The surface covered in this design run lies on POP5, a protein subunit of ribonuclease P/MRP, here from Eucarida. It takes in the edge of a β-sheet, the helices beside it and a serine-rich tail. The binder is a 70-residue miniprotein with two helices. Nothing was measured: every structure is a model, and every verdict on binding comes from a predicted score for the interface.

Target sequence: MVRVKRRYLVAEVVPENPQKFKFHNKGLFEAVKSSVRQLHGDFGEAAVSNGMQVKYLNPETHLAFVRVLRGPHQLAASALSVISSIDGQPATLRMLYPAATIRHALLFVKKHHEEKLRELEASLKSPQEKDAWTSRKQQLTSSQSPSSPSS

Starting binder: SEEEGRRAVRRMLLRMLLYPLRQAQAIMTLVMDEMEEDPNMSEDDKRFFTAYANMLDSDIRNVEAALAQQ

Backbone model:
Amino acid sequence: MVRVKRRYLVAEVVPENPQKFKFHNKGLFEAVKSSVRQLHGDFGEAAVSNGMQVKYLNPETHLAFVRVLRGPHQLAASALSVISSIDGQPATLRMLYPAATIRHALLFVKKHHEEKLRELEASLKSPQEKDAWTSRKQQLTSSQSPSSPSS
Amino acid sequence: SEEEGRRAVRRMLLRMLLYPLRQAQAIMTLVMDEMEEDPNMSEDDKRFFTAYANMLDSDIRNVEAALAQQ
């Protein structure tokens, strides 16, 4: 039995007007399909649409996730850069990480969020506030993620 | 007031902690699909994903409880 292989694109949605922008998975799915059709024609669109899933992950950071079969994923990746609107709302996509496995995509998202959180924590004004927050964070969350095997 | 300001800052930081956890949890629905569709996924990967899902659920519950107390 031939194993189905997939690729996982982690992208950021960058709306022109974030306060008015409305996010949902169907709109992103159609935007990817439409851009692939524009660049690669109807066969490209059909190839990408077979087995494609899209998921808008986070309204605060605007991260999105695209699962595509290996092979057609190159068409989807190239098309992300030419998206200019989602549901008629001006927006662009920036690809952050093209993962070969779902595990690598998950680890990337985790690392990305940890970096974002550290940036936000750095905006705290006093060392005492930073120390208090660090202690609070450790009390509320696990001290260590599960170990991952070396690739 | 000073007390109101401290509560607002704590609430903001808790939301900033919660949103990345919710994002990772949303990916876990796709991970569950992959585990069911891929008969060759290693037991190490299955243990990693299961432990990670449990960690996320616990962390989310803790942060949500802290937000509810604010």

The first variant combined L17Y, Y19I and L30P, all in the first helix, and predicted affinity decreased. The binder's Leu17 had rested against the target's Trp133, Lys137 and Thr141, its Tyr19 against Glu60, and its Leu30 against Gln53, Lys55 and Phe65. The variant could not be placed reliably. Proline disrupts helices, making L30P a suspect, though an unconfirmed one.

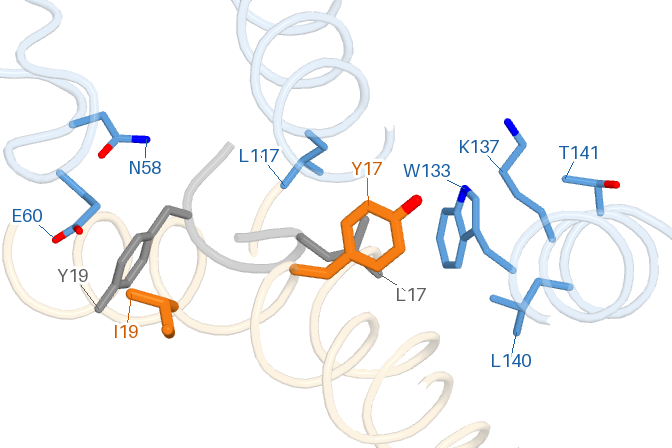
L17Y and Y19I near the target's Trp133 and Glu60, with old side chains gray, new ones orange and target residues blue. Dashes in these pictures mark polar contacts in a single prediction; the text goes by what most predictions agree on, which may be fewer bonds.

L13W, Q23V and D45S together were inferior to the starting design by the score. Originally, binder Leu13 touched the target's Leu124 and Trp133, Gln23 hydrogen-bonded to its Asn58, and Asp45 formed a salt bridge with its Arg103. Valine and serine cannot reproduce that side-chain hydrogen bond and salt bridge, but the pose was too uncertain to show what mattered.

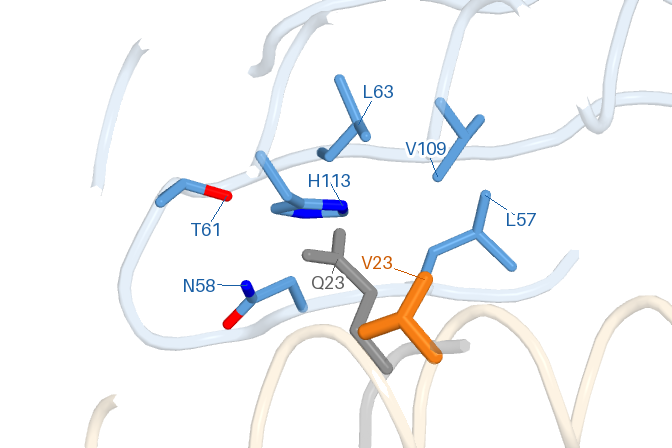
Q23V beside the target's Asn58, Thr61 and His113.

E34Y, F48W and M55L were expected to reduce affinity. Binder Glu34 had paired with the target's Arg6 and Arg67, while Phe48 and Met55 reached its tail. Tyrosine gives up the charge those arginines favor, although no dependable pose emerged to test that explanation.

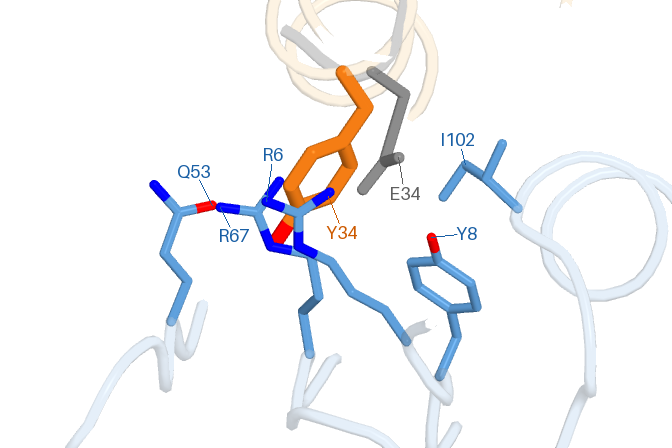
E34Y, overlaid on the earlier pose, near the target's Arg6, Tyr8 and Arg67.

Q70W, at the binder's C-terminus, was predicted to be harmful. The glutamine had no lasting contact with the target, and the variant's placement was uncertain, so the contacts offer no explanation.

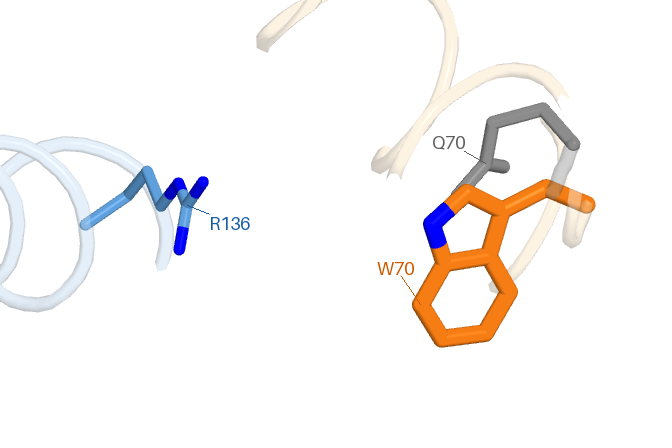
Q70W with the target's Arg136.

With Q23D, predicted affinity increased sharply. In the first helix, Gln23 had touched the target's Leu57 and Leu63 and hydrogen-bonded to Asn58. Aspartate hydrogen-bonded to Tyr56, Asn58, Thr61 and His113, and its backbone also bonded to Tyr56. A short carboxylate probably suits this cluster of hydrogen-bond donors, linking the sheet edge to the neighboring helix.

The binder's Ile27 and Leu30 also gained contact with Tyr56, while its Glu34 left the target's Arg6, Tyr8 and Arg67 and settled by Ile102 and Arg103. This became the best design so far, and later variants were built on it.

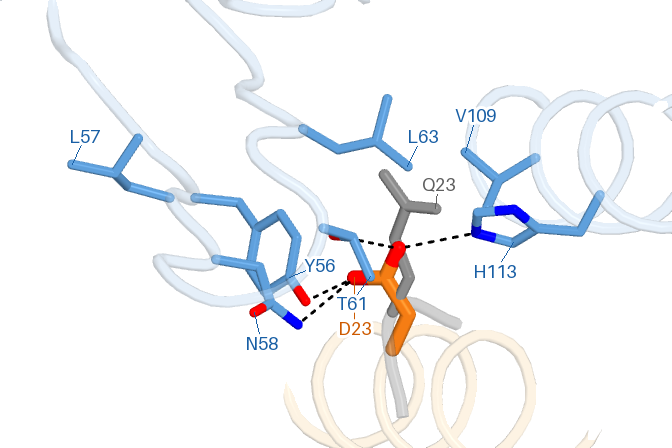
Q23D among the target's Tyr56, Asn58, Thr61 and His113.

L30K was expected to reduce affinity greatly. Binder Leu30 had sat against the target's Tyr56 and Ile102, whereas lysine only grazed Lys55 and Ile102. The binder's Glu34 also lost its hydrogen bonds to the target backbone. A positive charge is probably a poor match for a hydrophobic patch bordered by another lysine.

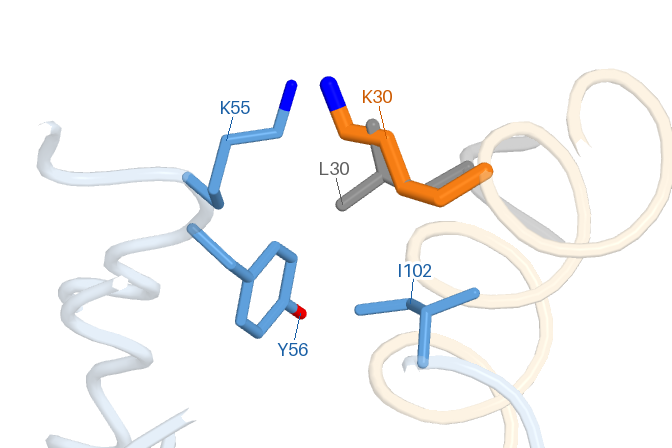
L30K near the target's Lys55, Tyr56 and Ile102.

I27V was far inferior by the score. Binder Ile27 had filled a pocket formed by the target's Tyr56, Phe65, Leu106 and Val109. Valine, one carbon smaller, no longer reached Val109, and the binder's Glu34 lost its salt bridge to Arg103. The pocket appears to need snug filling.

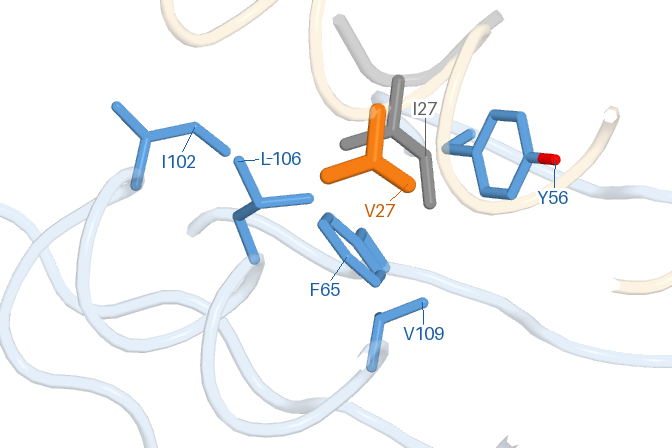
I27V among the target's Tyr56, Phe65, Leu106 and Val109.

Predicted affinity fell steeply with D23Q, I27H and E34L. The binder shifted, and its restored Gln23 made no stable contact. His27 touched only the target's Leu63 and Val109, while Leu34 met Lys55 and Ile102 without glutamate's polar bonds. Three anchors changed at once, so their shares of the loss are unknown.

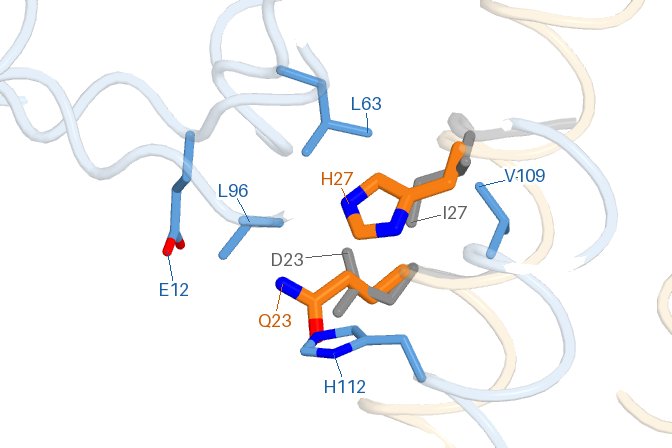
D23Q and I27H, with the old binder overlaid on the new pose, near the target's Leu63, Val109 and His112.

R22V, E34M and F48H were predicted to be harmful. Binder Arg22 had only brushed the target's Glu60, and valine touched Asn58 instead. Met34 lay against target Arg67, giving up the bonds to Ile102 and Arg103. In the second helix, His48 kept only Ser148 from phenylalanine's broad contact with target Leu107 and the tail. The pose moved and binder Asp23 lost Tyr56, which may have contributed.

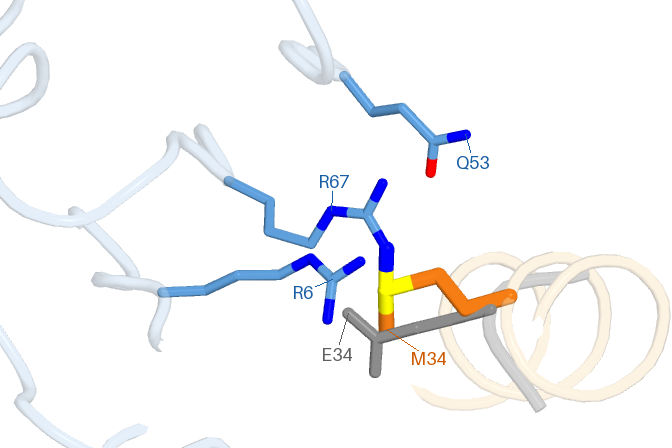
E34M, with the old binder overlaid on the new pose, near the target's Arg6, Gln53 and Arg67.

F49Y was predicted to be harmless, but no improvement, and was not kept. The ring, on the binder's second helix, stayed against the target's Arg103 and Leu106 and traded Leu107 for Pro149. There seems to be room for a hydroxyl here.

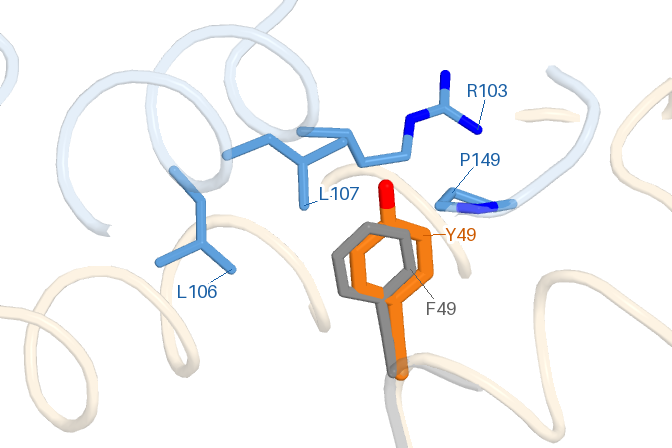
F49Y beside the target's Arg103, Leu106, Leu107 and Pro149.

For A24E, L30I and F48M, predicted affinity decreased. Binder Ala24 had scarcely met the target's Leu106, and glutamate added a salt bridge to Lys110. Ile30 retained leucine's partners and added target Lys55. However, Met48 only skimmed the tail, and binder Asp23 lost its backbone bond to Tyr56. These losses may have outweighed the new charge pair.

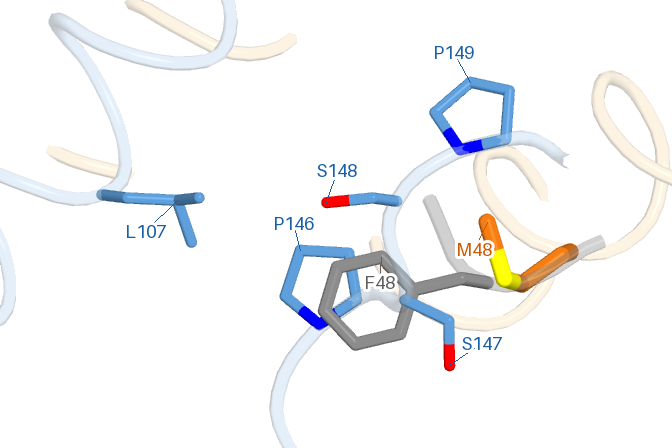
F48M near the target's Leu107 and tail residues Pro146 to Pro149.

R6N, L14F and I27V were inferior by the score. Binder Asn6 lost arginine's faint contact with the target's Glu129, Phe14 lost leucine's contact with Trp133, and Val27 again fell short of Val109. I27V alone could account for a decline, though the contacts do not explain why this one was milder.

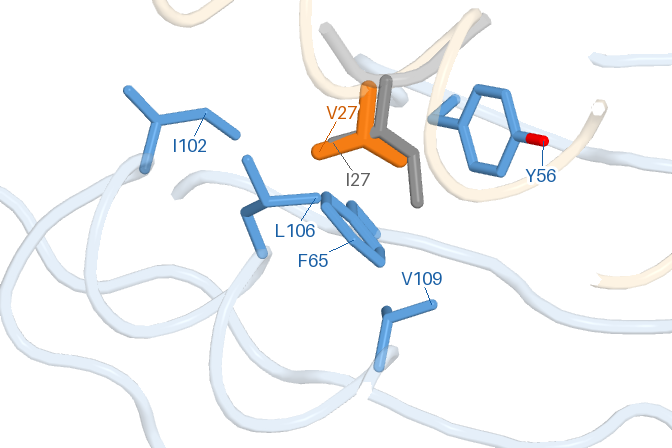
I27V beside the target's Phe65, Ile102, Leu106 and Val109.

V9R, Y19I and P20Q were expected to enhance affinity. Binder Val9 had made no regular contact, but arginine reached the target's Leu124 and Lys125 and formed a salt bridge with Glu129, despite the like charge of Lys125. Ile19 sat against target Glu60, which tyrosine had only grazed. Gln20 kept proline's contact with target His113 and hydrogen-bonded to its backbone.

Replacing proline may also have steadied the first helix, whose Leu13 and Met16 gained contacts as Leu17 lost its own. No single mutation can be credited, and all three were carried into the new best design so far.

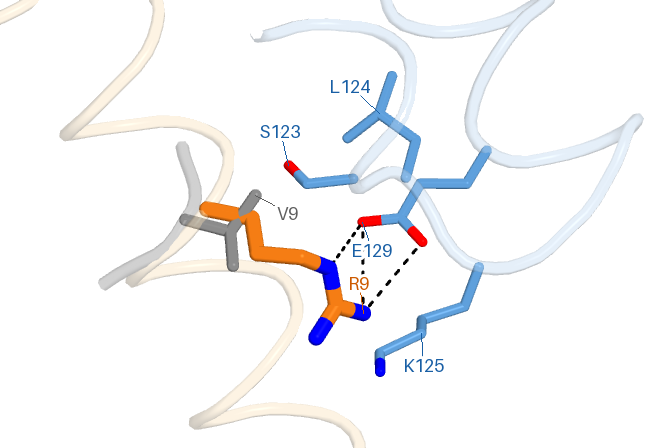
V9R near the target's Leu124, Lys125 and Glu129.

L13M, I27H and E34K were predicted to be very harmful. Binder Met13 kept all of leucine's partners, but His27 lost the target's Tyr56 and Phe65. Lys34 gave up the salt bridge to Arg103 and brought a positive charge close to target Arg67. A polar ring in the hydrophobic pocket and the reversed charge are the likelier causes.

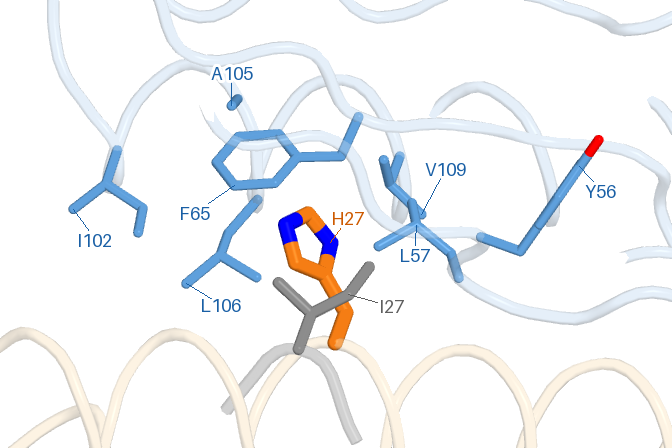
I27H among the target's Tyr56, Phe65, Leu106 and Val109.

Q20L left predicted affinity essentially unchanged and was not adopted. Leucine still lay against the target's His113, and a hydrogen bond from the binder's backbone replaced the one made by glutamine. The side-chain amide therefore seems dispensable.

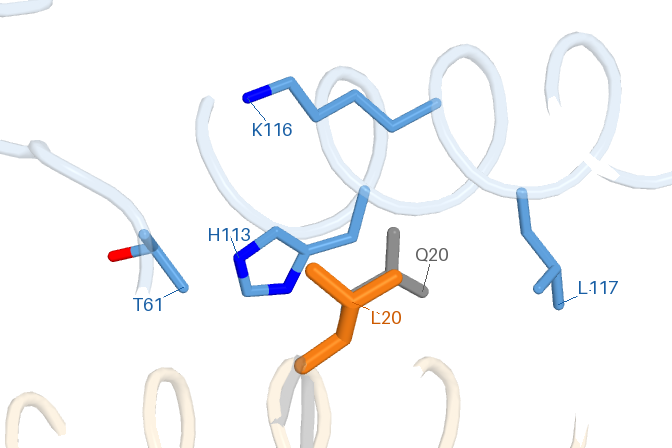
Q20L near the target's Thr61, His113, Lys116 and Leu117.

A26I, D45E and D59R together were neutral by the score and were set aside. Binder Ile26 touched the target's Tyr56, as alanine had. Glu45 exchanged contact with Pro149 for a salt bridge to Arg103, and Arg59 hydrogen-bonded to the backbone of Thr141 where aspartate had used Ser142. These sites may be tolerant, or the effects may have cancelled.

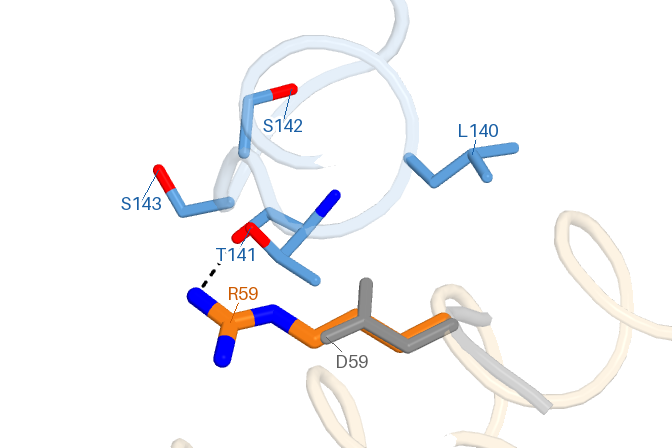
D59R beside the target's Leu140, Thr141 and Ser142.

L13V was predicted to be harmless, with no gain to carry forward. Valine kept the target's Leu120 and Trp133 but lost Glu121 and Leu124. The binder's Leu17 regained Trp133, perhaps compensating for the smaller side chain.

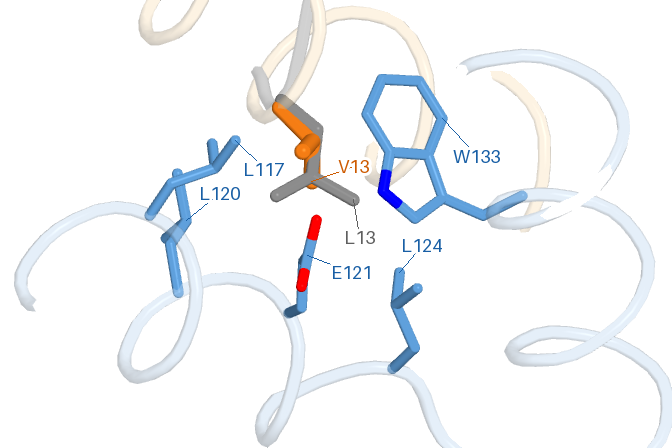
L13V among the target's Leu120, Glu121, Leu124 and Trp133.

The best design overall carried V9R, Y19I, P20Q and Q23D. It was far superior to the starting binder by the score, and its interface was modelled with confidence.

Final binder: SEEEGRRARRRMLLRMLLIQLRDAQAIMTLVMDEMEEDPNMSEDDKRFFTAYANMLDSDIRNVEAALAQQ

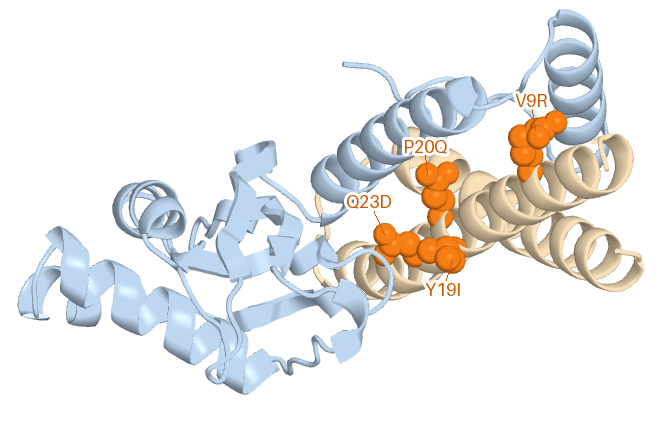
The final complex, with the target pale blue, the binder pale orange and the mutated side chains as orange spheres.

Against this target, the predictions most clearly favored three positions on the binder's first helix. Position 23 wanted aspartate, to hydrogen-bond with the target's Tyr56, Asn58, Thr61 and His113. Position 27 wanted isoleucine, to fill the pocket as far as Val109, and position 30 wanted a hydrophobic side chain against Tyr56 and Ile102.

Evidence from combined mutations also favored binder Glu34 by the target's Arg103, Phe48 against its tail, and the trio of Arg9, Ile19 and Gln20. Binder positions 13, 20 and 49 tolerated valine, leucine and tyrosine, respectively. The predictions argued against a smaller side chain at 27 or lysine at 30 and, less directly, against histidine at 27, proline at 30 and loss of the negative charge at 34.